The target is Cyclase, with the sequence: MVYVLIRHVVEDFSKWKPGFDEHGSTRKKSGSKGGMLFRTSDDPNSLAILFEWDTIENARKFTESAELKQKMEEVGVISKPEIIFLDKIEDVIV

The starting antibody Fv, numbered sequentially along each chain, is: VH: QVQLVQSGAEVKKPGASVKVSCKASGYTNVPGLTHWVRQAPGQGLEWMGRIIEASGDTKYAPRLQDRVTMTRDTSTSTVYMELSSLRSEDTAVYYCARIQFPLSNYWGQGTTVTVSS VL: DVVMTQSPLSLPVTLGQPASISCKSSQSLLDSDEGPEFNWFQQRPGQSPRRLIYEISSRSSGVPDRFSGSGSGTDFTLKISRVEAEDVGVYYCMQHSLNSATFGQGTRLEIK

Predicted structure:
Amino acid sequence: MVYVLIRHVVEDFSKWKPGFDEHGSTRKKSGSKGGMLFRTSDDPNSLAILFEWDTIENARKFTESAELKQKMEEVGVISKPEIIFLDKIEDVIV
Amino acid sequence: QVQLVQSGAEVKKPGASVKVSCKASGYTNVPGLTHWVRQAPGQGLEWMGRIIEASGDTKYAPRLQDRVTMTRDTSTSTVYMELSSLRSEDTAVYYCARIQFPLSNYWGQGTTVTVSS
Amino acid sequence: DVVMTQSPLSLPVTLGQPASISCKSSQSLLDSDEGPEFNWFQQRPGQSPRRLIYEISSRSSGVPDRFSGSGSGTDFTLKISRVEAEDVGVYYCMQHSLNSATFGQGTRLEIK
Repeated sequence: MVYVLIRHVVEDFSKWKPGFDEHGSTRKKSGSKGGMLFRTSDDPNSLAILFEWDTIENARKFTESAELKQKMEEVGVISKPEIIFLDKIEDVIV
Repeated sequence: QVQLVQSGAEVKKPGASVKVSCKASGYTNVPGLTHWVRQAPGQGLEWMGRIIEASGDTKYAPRLQDRVTMTRDTSTSTVYMELSSLRSEDTAVYYCARIQFPLSNYWGQGTTVTVSS
Repeated sequence: DVVMTQSPLSLPVTLGQPASISCKSSQSLLDSDEGPEFNWFQQRPGQSPRRLIYEISSRSSGVPDRFSGSGSGTDFTLKISRVEAEDVGVYYCMQHSLNSATFGQGTRLEIK
């Protein structure tokens, strides 16, 4: 199991969120196990998403697809997404 | 598809201000991030700044930040660029553009602003 | 500020021959947290600009495959494999992010 960290800015969160939620079934079919959605404290439209994914191959296939790039623009992503593939080393206790 | 339509040509005297409009029409499924770019006669393209229509958030080129103001009217899908304290060097064609990838590749037709005594 | 420097500034080309345009940035475009986007634009005589290439190497819709982009870091190249009469115009590189944008000076392509 791998993790994917995505950072991007959206034009308007309230317009983006419904499109993001609608795309959820596609993410699940592509190997996503869910994750956490964050926004920065200073800019509610600057977002971070930490996904769990079943394999690196499926994560790359999804995140590098032309379909995802088009969907991101359609739902109002206005910055170049930063996409980082991560292997978890440990859970940190305090 | 999206079409960007700009206001008409303007002739101004030095020291005046000009306000150019850019109205987006057509299918609006793409982001409202608009760049303003100008081109003096025989010269290259110069980025002036950008505005995010939804929030009104702006960033300006440092060279122009003291003289440029960008605003929007979300009810009419229109953005505006105002340049004050005009000089003869500000004579140019002014463009608005939406160029977010992969879908947006839209430029206005250009607005000629002439500054002469 | 990021300065974009193009060469050559004037590019006369024989019809049907290849052309190559260089763009160099004053800073690496790979080191920004918000990752500046690198694009190529074409401006035909009397027309508004249009985007040819986005993300360094991806062709915009409707752009012929004789146009290609490459590069990384500070060095970027636009190539036309076989120049056609319709390719006459000025070509600009551009970097942009949410915070700023900069164009190169332009390269004027002419048929000789």

All structures and outcomes described here are computed, and none has been measured experimentally.

The first mutant is heavy-chain Q100G + light-chain E37D. Gln100, in CDR-H3, hydrogen-bonds to the backbone of target Ile78, while Glu37, in CDR-L1, grazes target Lys80. The pair is predicted to stabilize the complex, and this mutant becomes the reference, the best design so far, against which later edits are made and judged. Neither new residue holds a steady contact, but heavy-chain Phe101 now meets target Met72 and Ser79, and the heavy-chain Ala54 backbone bonds to target Glu11. CDR-H3 gives up some packing on target Gln70 and Glu74. Glycine may let the loop settle differently, although neither edit is tested alone.

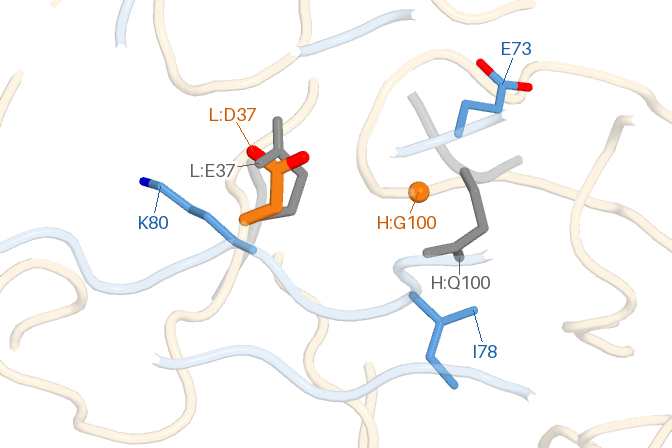
Heavy-chain Q100G + light-chain E37D near target Glu73, Ile78 and Lys80, with old side chains gray, new ones orange and target residues blue. Throughout, dashed lines are the polar contacts of just the one model drawn; the text counts only contacts that most of the models share.

Light-chain G35N replaces a CDR-L1 glycine that only brushes target Lys80. Predicted affinity rises, and the edit is kept. Asn35 hydrogen-bonds to the Lys80 backbone and lies against target Glu82, while light-chain Pro36 and Asp37 also engage Lys80. The short amide probably anchors the loop to exposed target backbone and draws its neighbors in.

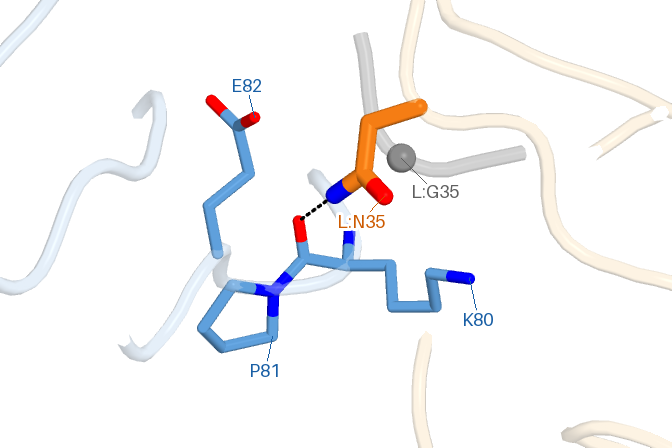
Light-chain G35N with target Lys80, Pro81 and Glu82.

Heavy-chain F101Y adds a hydroxyl to the CDR-H3 ring that rests on target Met72, Ser79, Lys80 and Pro81. Predicted binding is essentially unchanged, so the reference keeps phenylalanine. Tyrosine covers the same residues, suggesting that the ring does the work.

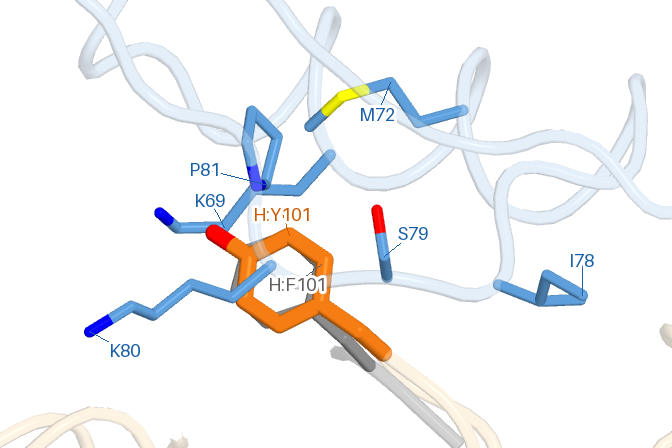
Heavy-chain F101Y with target Met72, Ser79, Lys80 and Pro81.

Heavy-chain N29R + S104K alters CDR-H1 and CDR-H3. Asn29 lightly touches target Glu73 and Glu74, and Ser104 hydrogen-bonds to Glu73 through both backbone and side chain. The calculation disfavors the mutant, and it is dropped. Arg29 finds no lasting partner, Lys104 leans on Glu73 without either bond, and heavy-chain Pro31 loses contact with that glutamate. Positive charge near these acidic residues apparently does not substitute for well-placed hydrogen bonds.

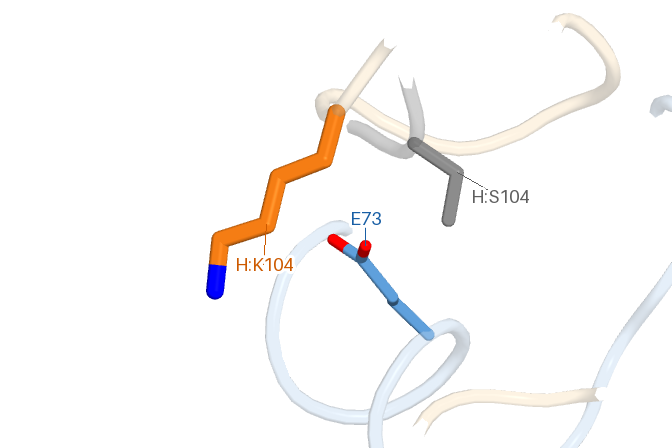
Heavy-chain S104K with target Glu73.

Light-chain L98W enlarges the CDR-L3 residue that sits against target Val9, Ile78 and Ser79. Predicted affinity stays about level, and leucine is retained. Tryptophan reaches the same patch; heavy-chain Val30 gains contact with target Glu73 while heavy-chain Phe101 loses target Met72. This largely nonpolar spot seems to accept extra bulk without rewarding it.

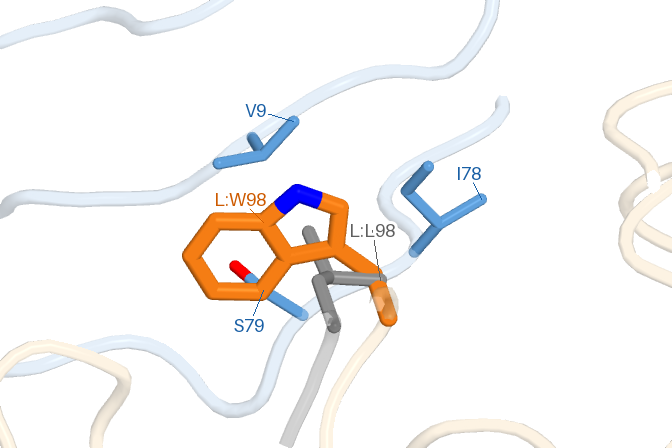
Light-chain L98W with target Val9, Ile78 and Ser79.

Heavy-chain G32K adds a side chain to a CDR-H1 residue whose backbone hydrogen-bonds to target Glu11. The mutant is favored by the calculation and becomes the reference. Lys32 keeps that bond, heavy-chain Asn29 now rests on target Glu74, and heavy-chain Ala54 lets go of Glu11. General attraction to an acidic surface may contribute, but no salt bridge appears, and the contacts do not clearly explain the gain.

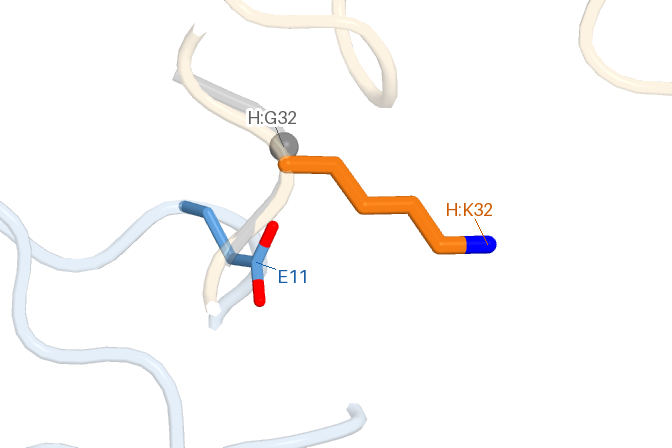
Heavy-chain G32K with target Glu11.

Heavy-chain P102M changes a CDR-H3 proline lying against target Lys69 and Glu73. The calculation shows no real preference, and proline stays. Methionine also reaches target Met72, Val77 and Pro81, but heavy-chain Pro31, Ile52 and Phe101 lose some of their earlier packing, Phe101 trading target Met72 for Ile78. The gains and losses may cancel.

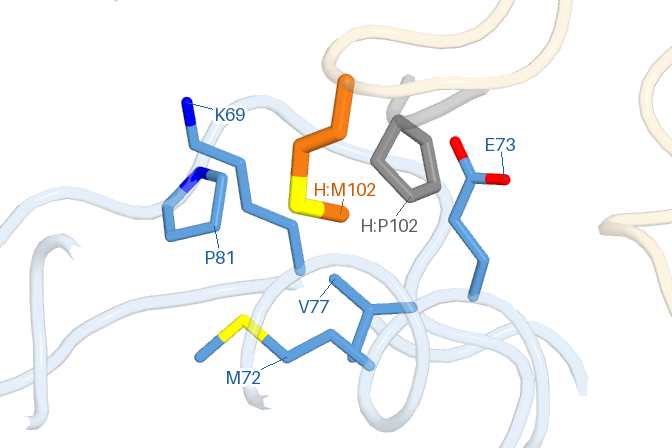
Heavy-chain P102M with target Lys69, Met72, Glu73, Val77 and Pro81.

Light-chain N35V replaces the asparagine that, in the current reference, hydrogen-bonds to the backbone of target Lys80 and Pro81. Predicted binding is reduced, and the edit is discarded. Valine touches target Lys80 and Glu82, but its side chain cannot form hydrogen bonds, and light-chain Pro36 and Asp37 release Lys80. This fits an anchoring role for the amide.

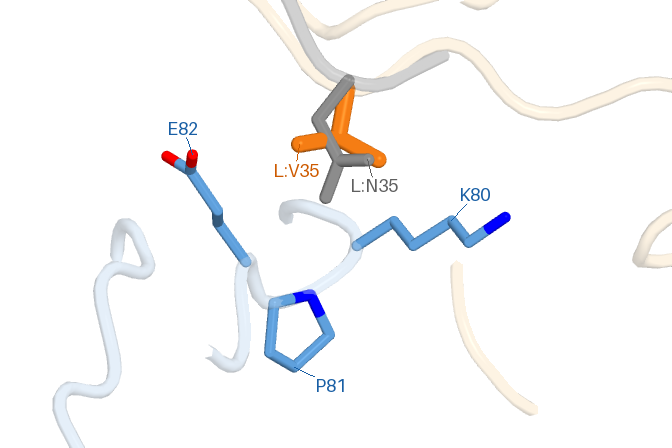
Light-chain N35V with target Lys80, Pro81 and Glu82.

Heavy-chain N29F puts an aromatic ring where asparagine rests on target Glu74. Predicted affinity falls sharply, so the reference stands. Phe29 still meets Glu74, while heavy-chain Ile52 loses target Glu11. A large nonpolar group may be a poor neighbor for a carboxylate, though such modest contact changes do not account for the size of the drop.

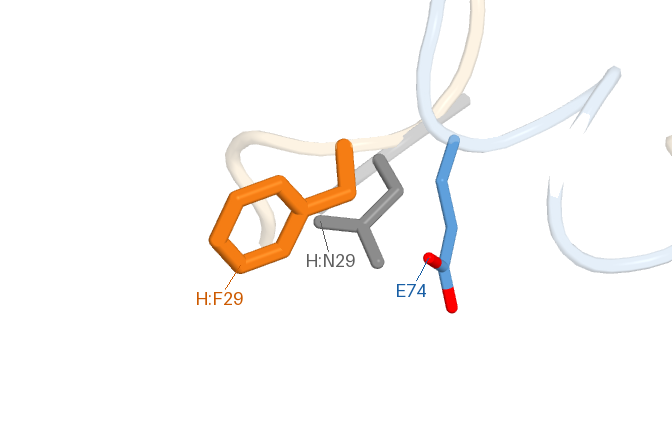
Heavy-chain N29F with target Glu74.

Heavy-chain N29Y + S104H replaces both the asparagine beside target Glu74 and the serine bonded to target Glu73. The combination is predicted to destabilize the complex greatly and is set aside. Tyr29 hardly reaches Glu74. His104 keeps the backbone bond to Glu73 but exchanges the side-chain bond for simple contact, and heavy-chain Leu103 no longer packs there. Both sites may prefer small polar residues, but their shares of the loss cannot be separated.

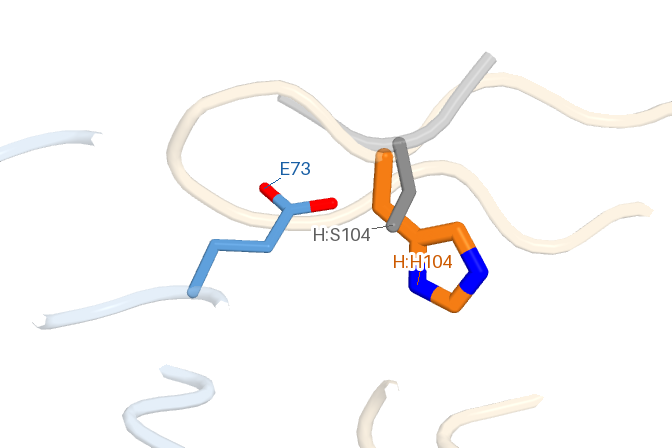
Heavy-chain S104H with target Glu73.

Heavy-chain P31S + light-chain F38R changes a CDR-H1 proline that contacts target Glu73, Gly76 and Ile78, and a CDR-L1 phenylalanine with no stable target partner. By the model, the mutant is less likely to bind, and neither edit is kept. Ser31 only skims the surface, Arg38 does not engage it, and heavy-chain Asn29 and Ile52 lose target Glu74 and Glu11, respectively. Lost proline packing is a plausible cause, though the arginine could also matter.

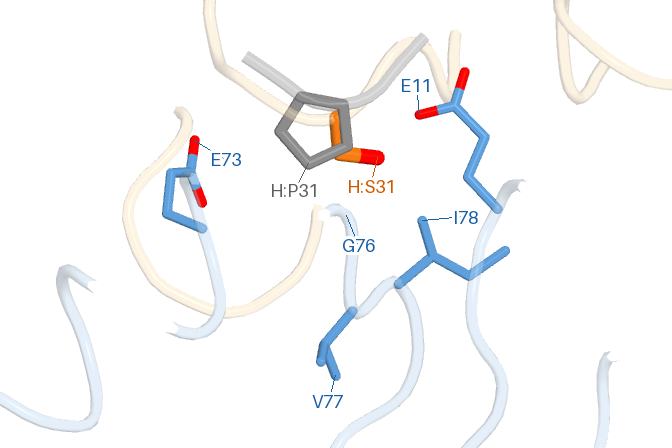
Heavy-chain P31S with target Glu11, Glu73, Gly76, Val77 and Ile78.

Heavy-chain P31S alone replaces the same proline, seated on target Glu73, Gly76 and Ile78, with the light chain untouched. It too is disfavored by the calculation and dropped. Serine merely grazes target Glu11, and heavy-chain Asn29 again leaves target Glu74. This edit therefore suffices for a loss, probably because proline supplies both a nonpolar surface and a rigid loop shape.

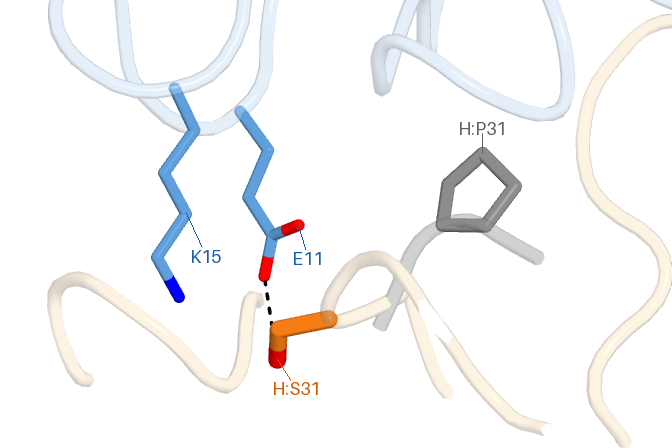
Heavy-chain P31S with target Glu11 and Lys15, the old binder superimposed on the new pose.

Heavy-chain S104G removes the side chain from the serine whose hydroxyl and backbone both bond to target Glu73. Predicted affinity falls, and serine is retained. Only the backbone bond survives, and heavy-chain Phe101 loses target Met72. The hydroxyl bond, also absent with lysine and histidine here, appears to matter.

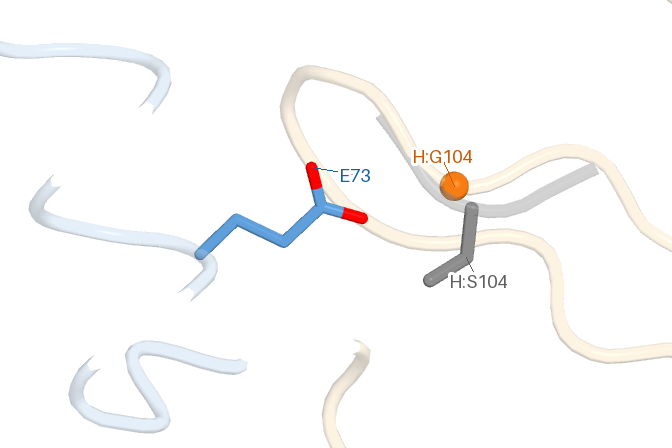
Heavy-chain S104G with target Glu73.

Light-chain N35Y exchanges the amide bonded to the backbone of target Lys80 and Pro81 for a phenol ring. The calculation strongly disfavors it, leaving the reference as it was. Tyrosine spreads over target Lys80, Pro81 and Glu82 without those bonds. As with valine, packing seems unable to replace them, and the larger ring may add strain.

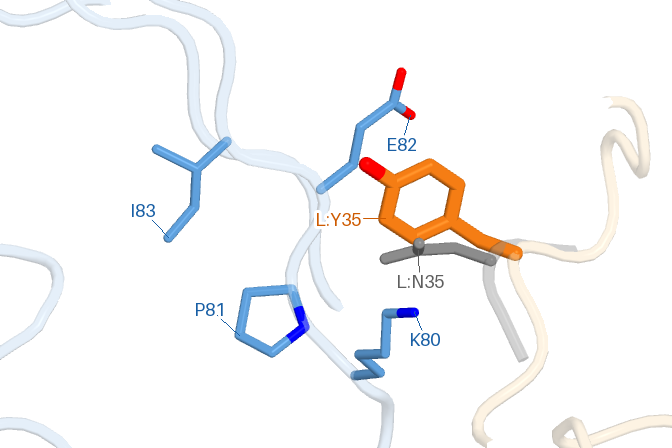
Light-chain N35Y with target Lys80, Pro81, Glu82 and Ile83.

Heavy-chain K32N + light-chain E55W changes the lysine whose backbone bonds to target Glu11 and the CDR-L2 glutamate that forms a salt bridge with target Lys69. Predicted binding is much reduced, and the pair is rejected. Asn32 preserves the backbone bond, while Trp55 lies against target Lys69, Lys80 and Pro81 with no charge to offer. Heavy-chain Asn29 and Ile52 also lose contacts. The broken salt bridge is a likely contributor, but removing the previously favorable Lys32 may count as well.

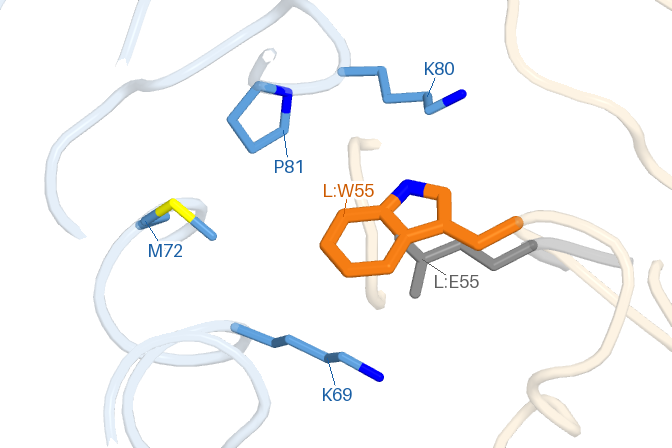
Light-chain E55W with target Lys69, Met72, Lys80 and Pro81.

Heavy-chain I52V + light-chain N35V shortens a CDR-H2 residue touching target Glu11 and Ile78 and replaces the asparagine bonded to target Lys80 and Pro81. The edits are predicted to destabilize the complex and are not adopted. Val52 keeps the same partners, whereas Val35 again lacks the hydrogen bonds and light-chain Asp37 leaves Lys80. Since N35V is disfavored alone, it could explain the result, and the effect of I52V remains uncertain.

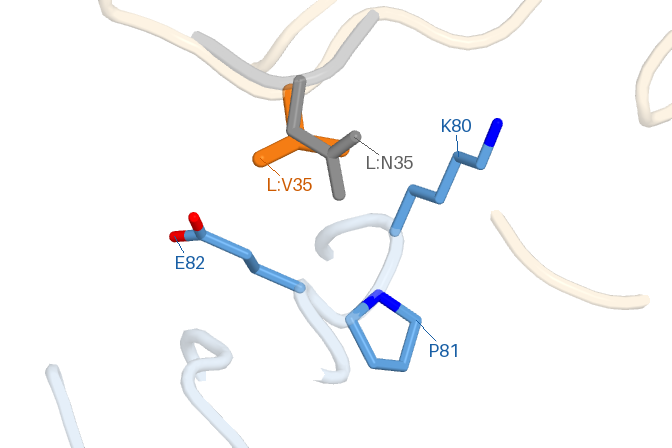
Light-chain N35V beside target Lys80, Pro81 and Glu82.

The best design overall carries heavy-chain G32K + Q100G and light-chain G35N + E37D. Its predicted binding is greatly improved over the start, although the modelled interface is only moderately confident.

Its sequence is: VH: QVQLVQSGAEVKKPGASVKVSCKASGYTNVPKLTHWVRQAPGQGLEWMGRIIEASGDTKYAPRLQDRVTMTRDTSTSTVYMELSSLRSEDTAVYYCARIGFPLSNYWGQGTTVTVSS VL: DVVMTQSPLSLPVTLGQPASISCKSSQSLLDSDENPDFNWFQQRPGQSPRRLIYEISSRSSGVPDRFSGSGSGTDFTLKISRVEAEDVGVYYCMQHSLNSATFGQGTRLEIK

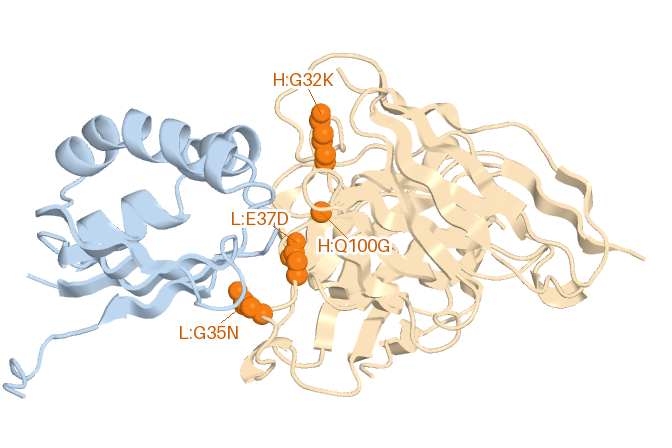
The whole final complex, with the target pale blue, the binder pale orange and side chains that differ from the start as orange spheres.

The predictions favor a binder that holds the target helix around Lys69 to Glu74, and the loop after it, with compact, well-placed polar groups. These are light-chain Asn35 on the backbone of target Lys80 and Pro81, heavy-chain Ser104 and the Leu103 backbone on target Glu73, heavy-chain Asn29 beside target Glu74, and probably light-chain Glu55 opposite target Lys69. Nonpolar packing comes from heavy-chain Pro31, Leu33 and Ile52 and light-chain Leu98 around target Ile78, and from an aromatic ring at heavy-chain 101. Lysine is favored at heavy-chain 32, as is heavy-chain Gly100 together with light-chain Asp37.

Larger side chains at heavy-chain 101 and 102 or light-chain 98 are tolerated without predicted benefit. The calculations argue against aromatic rings at heavy-chain 29, serine in place of heavy-chain Pro31, and giving up the side-chain hydrogen bonds at light-chain 35 or heavy-chain 104, even when the replacement touches more of the target.